A minibinder for an ArsR-type helix-turn-helix protein

The target was a bacterial protein containing an ArsR-type helix-turn-helix domain.

Target sequence: MLQTSADAFQQLNLDGLSKFEAAQLVIGREFGEEEERHWKQALEQIERLVLVPSAHLGPYLGKFRSGDTLWVLFGARIPAGAQVHAPDLSRADILVRINALADDTRLRILKLIAEEGELRSHDIMAGMELSQSAASRHLKQLSATGYLSERRCEGAKCYTLNSDRVEDTLRAISLFLLGK

Its site combined strands bearing F64, W71 and L73, a loop carrying H56, L57 and Y60, and helices presenting D93, V96, K140, Q141, A144 and T145. The binder had 69 residues and met this surface with two helices, two strands and their loops.

Starting binder: MEITVKADPLLDKVGKLVARLFIILELADDEDELDEEELEAQREEIKELFEKMARKNGEPPDVEFDMER

Co-folded model of the target and the binder:
């Protein structure tokens, strides 16, 4: 599965793109002005950029510099129709994912987004009757554990349900407890 | 000048550990202070694993690791 995902990204035409443009294209994410600045500064000092798709990283990036090479691990989604392998998670990793779901408010937020589709943070605050601080806390936890995907939309943050993460968590539990 | 996309089982393990560390850091503000010694041990584990990958690819093993959202 990881090999198949890397092959799909290798089919992208990167000719004529700067390192930053290639990173943005491969990762499939628009970076804000501050993020773009940080990227360009990091890229000035290197000769090689290696992009590594990872099913585990969600919205996060892991950057490793070794000599003149910058390696960037990024969250990749499985292409539609591809087979999904159960993630091999430790007991501690499973607990973190389960604990994120073990809250009445967070489950209700997830259900709201599942039913309505993409919502802004303000829509979630209103629909859940939450203060800004409470909503921010819950949304941060759900994004950090990968159950929500976030993007910038019209000057705000928008959230969608990451059904793949829900399914991955269930499969990881099954693999851990049942061996399958 | 060179840009590539790569996958490797060792890099998959690195990705799992990095993701775990991000989740720990994002959730810690809710309840308790972070265990700095455990976090440093996890960062070192990640570095050592990536250094193994770097040696496999003929890269310098002296690796700087940064996490970014």

All structures here were modeled, so every effect on binding is a prediction and none is a measurement. Each mutant was compared with the parent sequence, the best design up to that point. Replacements always refer to the binder.

1. The first mutant combined K6R, L27Q and D62S. K6 had rested against target V50 and W71 and formed a backbone hydrogen bond with L51, while L27 met target Q141 and D62 grazed target R65 and S66. Computed binding held level, and the parent stayed. Arginine, also long and positive, preserved the lysine's contacts. Q27 lost its hold, and S62 remained peripheral.

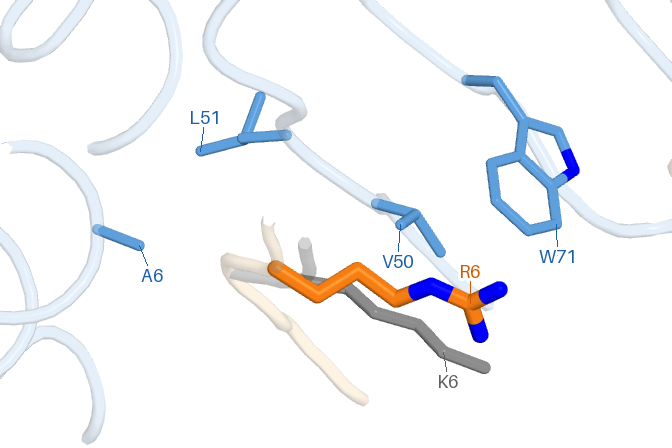
K6R is shown near target V50, L51 and W71, with the old side chain gray, the new one orange and target residues blue. Each close-up shows one of several predicted models, with close polar atoms joined by dashes; only those that persist from model to model count as bonds in the text.

2. K6D reversed the charge beside target V50 and W71, and D30P changed a loop residue that had only brushed target R137. There was no real movement in computed binding, so neither was kept. Both new residues lacked steady contacts, suggesting that the lysine's interactions were dispensable.

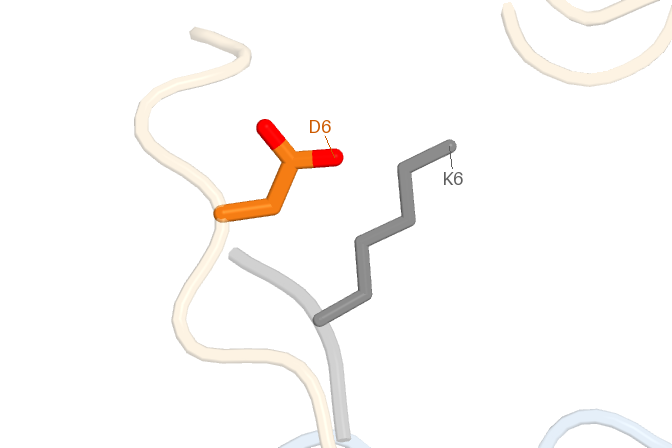
K6D is shown with the old binder overlaid on the new pose and no target residue close enough to draw.

3. Next came E2I and V14T. E2 had paired its backbone with target E47 and L49 and leaned on R48, while V14 sat against target F64 and L73. Computed binding went down, and the mutant was dropped. The binder adopted a different pose, in which neither new residue held a contact. A hydroxyl at position 14 may have suited that hydrophobic patch poorly, although E2I could also have contributed.

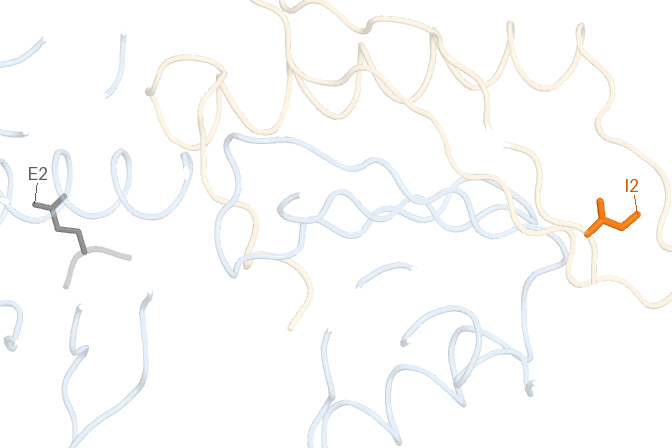
E2I is shown with the old binder overlaid on the new pose and no target residue within drawing range.

4. G15Y, F22M and R69Q were made together. G15 had lain close to target S54, H56, L57 and L73, and F22 against target Y60 and L61. R69 had reached target R29 and Y60 and formed a salt bridge with E150, near the like charge of K157. This mutant was discarded after computed binding fell sharply. No reliable pose emerged. Tyrosine may have overfilled the space beside glycine, or the aromatic ring at position 22 may have been missed.

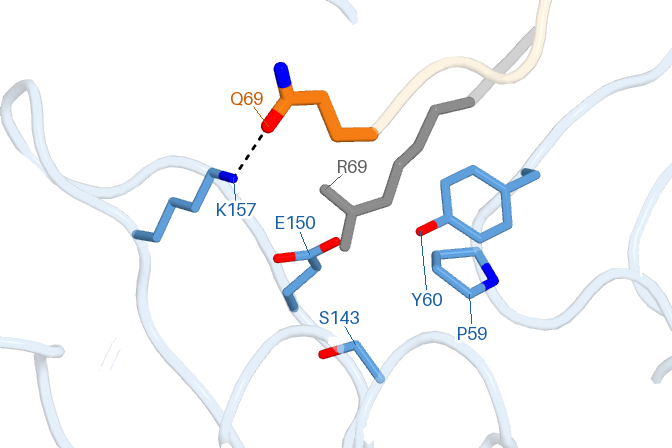
R69Q is shown with target P59, Y60, S143, E150 and K157.

5. This mutant carried M1R, L27I and E68L. M1 had made a backbone hydrogen bond with target E47, and L27 had touched target Q141. E68 had a backbone bond to target L61 and a salt bridge with K63. Computed binding was essentially unchanged, leaving the parent in place. R1 and I27 made little contact, but L68 kept the backbone bond and nestled against target W39, L61 and K63. That packing perhaps offset the lost charge pair.

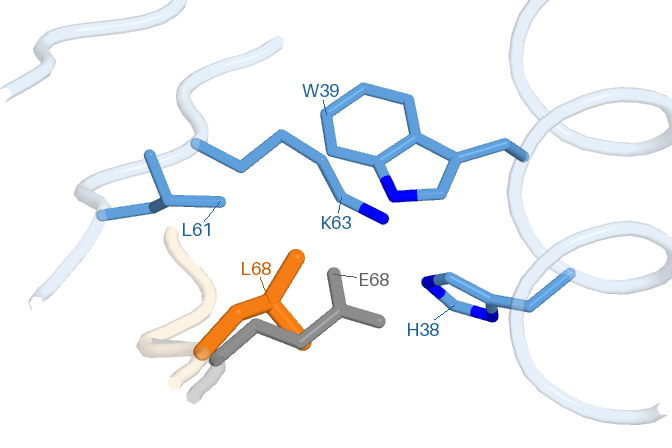
E68L is shown among target H38, W39, L61 and K63.

6. E26I, N57Y and E68K changed residues that had, respectively, lain against target Y60 and A144, skimmed W71, and paired with K63. Down went computed binding, and the parent was retained. The model found no dependable pose. Lysine facing target K63 could have been repulsive, but the other replacements were not tested separately.

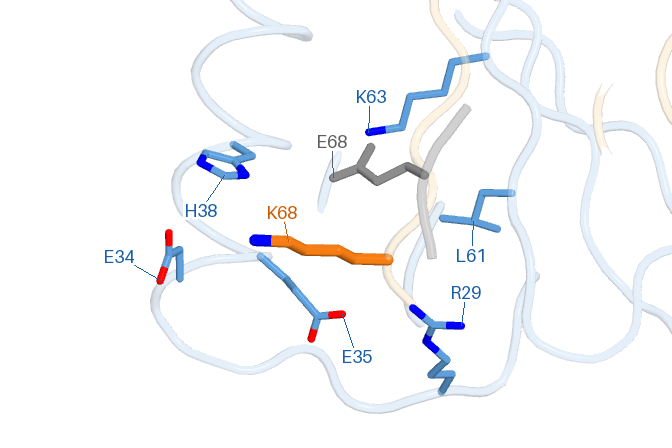
E68K is overlaid on the parent's pose near target R29, E34, E35, H38, L61 and K63.

7. P60S came with E68D. P60 had touched target G67 and hydrogen-bonded to S66 through its backbone, while E68 held target L61 and K63. Computed binding stayed about where it was, and so did the parent. Serine kept the S66 bond, and aspartate kept the K63 salt bridge but lost the backbone bond to L61. Both positions seemed to tolerate some change.

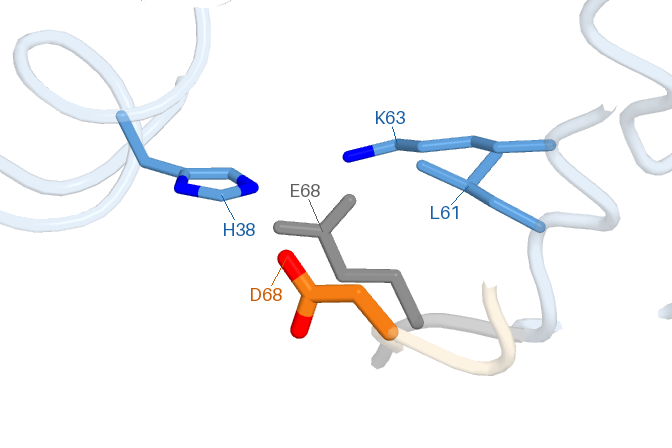
E68D is shown beside target H38, L61 and K63.

8. G15I and K16S altered neighbors in the first helix, where glycine had faced target L57 and its surroundings and lysine had leaned on target H56. The pair sent computed binding down and was set aside. I15 pressed against target S54, H56, L57 and L73, and S16 hydrogen-bonded to target D93. However, binder V14 lost target L73 and binder A19 lost target L57, so the branched isoleucine may have wedged the helix away.

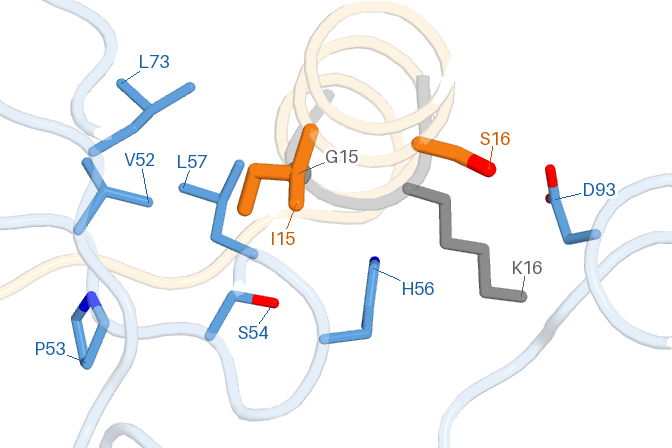
G15I and K16S are shown with target S54, H56, L57, L73 and D93.

9. E2Q and D12Q removed negative charges. E2 had run alongside target E47 to L49, and D12 had touched target L2 and hydrogen-bonded to H56. The effect on computed binding was negligible, and the parent stood. Q2 retained the backbone pairing with target L49, while Q12 stayed on target L2 and bonded to the backbone of P53. Neither charge appeared essential.

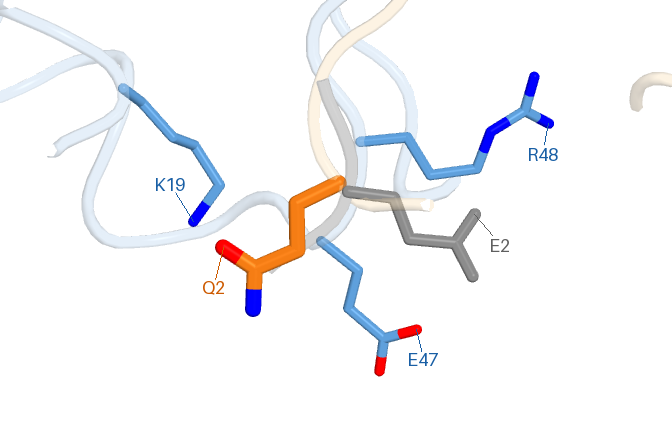
E2Q is shown near target K19, E47 and R48.

10. I3R, K16I and E26D were introduced together. I3 had sat against target K19, A22 and L49, K16 against target H56, and E26 against target Y60 and A144. Computed binding went up substantially, and this mutant became the parent sequence. I16 spread across target H56, L89 and D93. The shorter D26 hydrogen-bonded to target Y60 and, through its backbone, to K140. R3 shifted to target L12 and L14, and the first strand lost several backbone bonds. A better-seated helix plausibly outweighed that loss, though no single replacement could be credited.

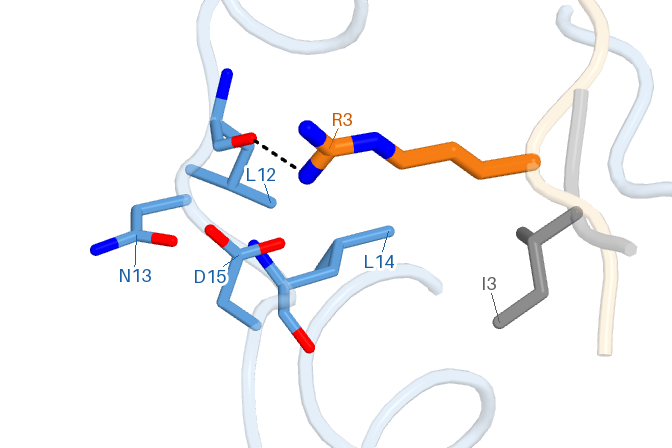
I3R is shown near target L12, N13, L14 and D15, with the old binder overlaid on the new pose.

11. The next mutant carried D26G, L27E and R69L. D26 had held target Y60 and K140, L27 lay on target Q141 and A144, and R69 by now only skirted target E35 and K63. A steep drop in computed binding ruled it out. L69 met target E35, but G26 and E27 scarcely reached the target, and binder R20 lost its salt bridge with target D93. Glycine, which offers no side-chain hydrogen bond and favors helices poorly, may have loosened this end of the helix.

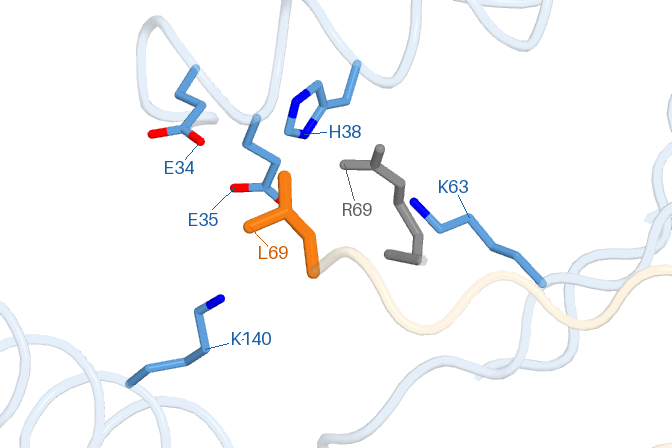
R69L is shown with target E34, E35, H38, K63 and K140.

12. I46L, F65E and R69Q followed. I46 and F65 had both rested on target F64, while R69 was only lightly engaged. Computed binding went far down, and the parent remained. No credible pose was obtained. Exchanging an aromatic ring for a charge beside target F64 seemed the likeliest cause, since burying a carboxylate is costly.

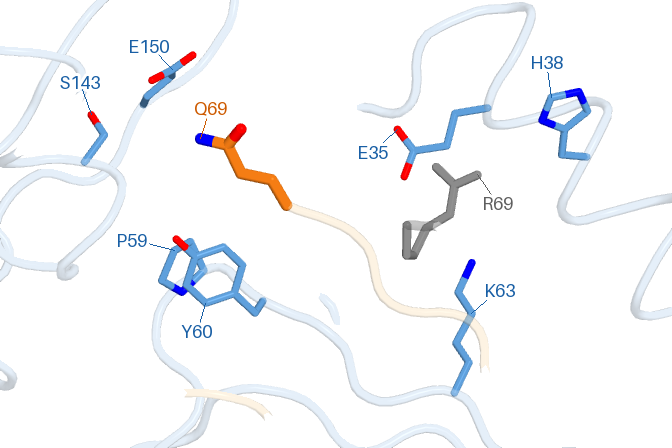
R69Q is overlaid on the parent's pose near target E35, H38, Y60, K63 and E150.

13. M1E, K6R and G15F were combined. M1 had touched target A22, K6 no longer had a steady partner, and G15 still lay close to target H56, L57 and L73. The mutant was rejected, with computed binding down by a wide margin. It had no trustworthy pose. K6R had been tolerated in an earlier parent, so suspicion fell mainly on the bulky ring at position 15.

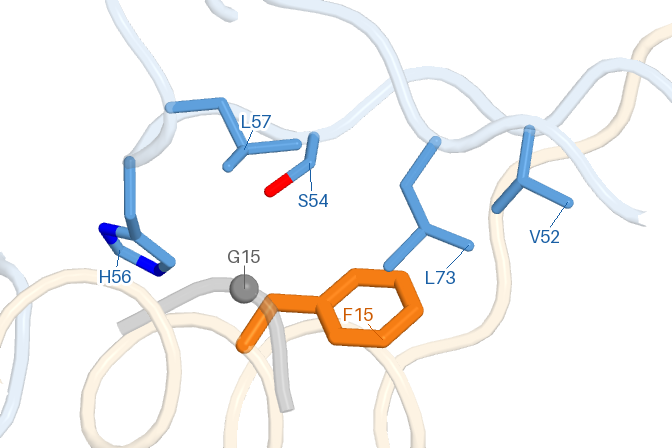
G15F is overlaid on the parent's pose among target V52, S54, H56, L57 and L73.

14. R20H, I23K and E59W came next. R20 had formed a salt bridge with target D93, and I23 had fitted among target Y60, V96, A144 and T145. E59 had paired with target R48 and touched W71. Computed binding dropped heavily, and none was carried forward. H20 lost steady contact, K23 kept only target Y60, and W59 kept only target W71. The loss probably reflected broken charge pairs together with a lysine in a largely nonpolar hollow.

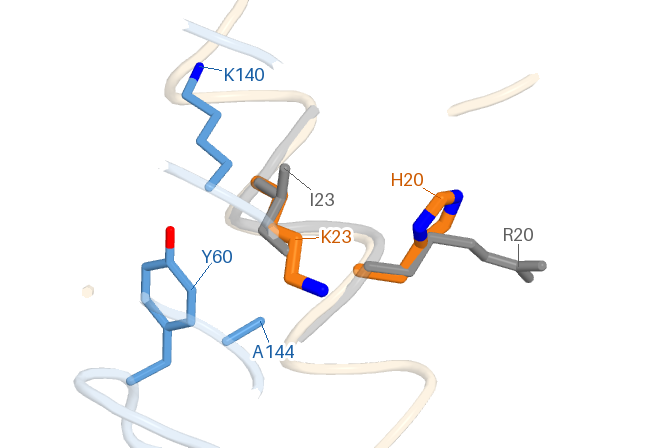
I23K and R20H are shown near target Y60, K140 and A144, with the old binder overlaid on the new pose.

15. G15A was paired with R69Q. The glycine had hovered near target S54, H56, L57 and L73, and the arginine near target E35 and K63. Computed binding went up, and both replacements were kept. A15 settled against target L57, probably filling a gap too small for the larger residues tried there. Q69 touched target Y60, bonded to the backbone of L61, and reached R29 through its own backbone. R69Q had also appeared in two mutants with much lower computed binding, which pointed to its companions there, but its own contribution was never isolated.

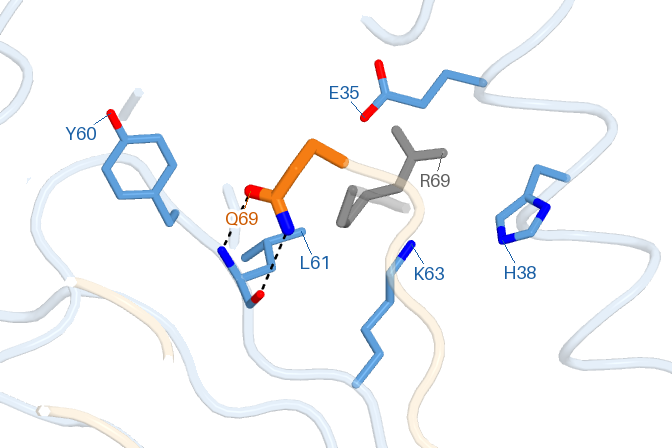
R69Q is shown with target E35, H38, Y60, L61 and K63.

That mutant was the best overall. It carried I3R, G15A, K16I, E26D and R69Q, and its computed binding was far above that of the start, with a confidently modeled interface.

Final binder: MERTVKADPLLDKVAILVARLFIILDLADDEDELDEEELEAQREEIKELFEKMARKNGEPPDVEFDMEQ

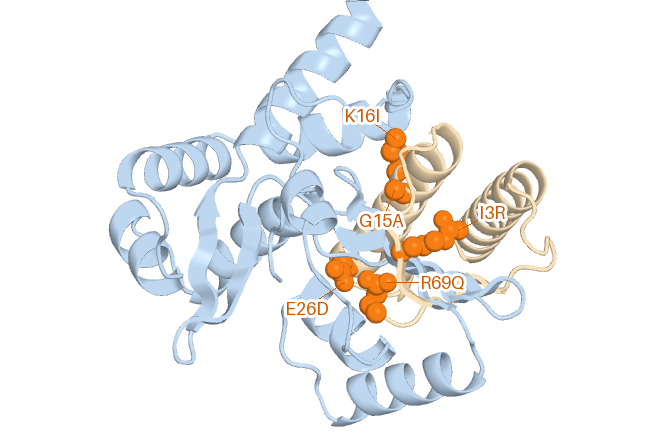
The final complex is shown with the target pale blue, the binder pale orange and the side chains that differ from the start as orange spheres.

The predictions favored a closely seated first helix. Binder V14, V18 and F22 supplied hydrophobic side chains for target L73, F64, L57 and Y60, with a small alanine at 15 and isoleucines at 16 and 23. R20 offered a positive charge to target D93, and D26 a short hydrogen-bond acceptor to target Y60. Binder I46, F50, M53 and F65 covered target F64 and W71, while the second strand paired with the target's backbone at K63 and R65, and a polar Q69 lay by target Y60 and L61. The binder's first strand held no steady contact in the final model.

With the caution that replacements always came in groups, the predictions argued against bulk at binder position 15, polar or charged residues at 14, 23 and 65, lysine at 68, and giving up the interactions of R20 and D26.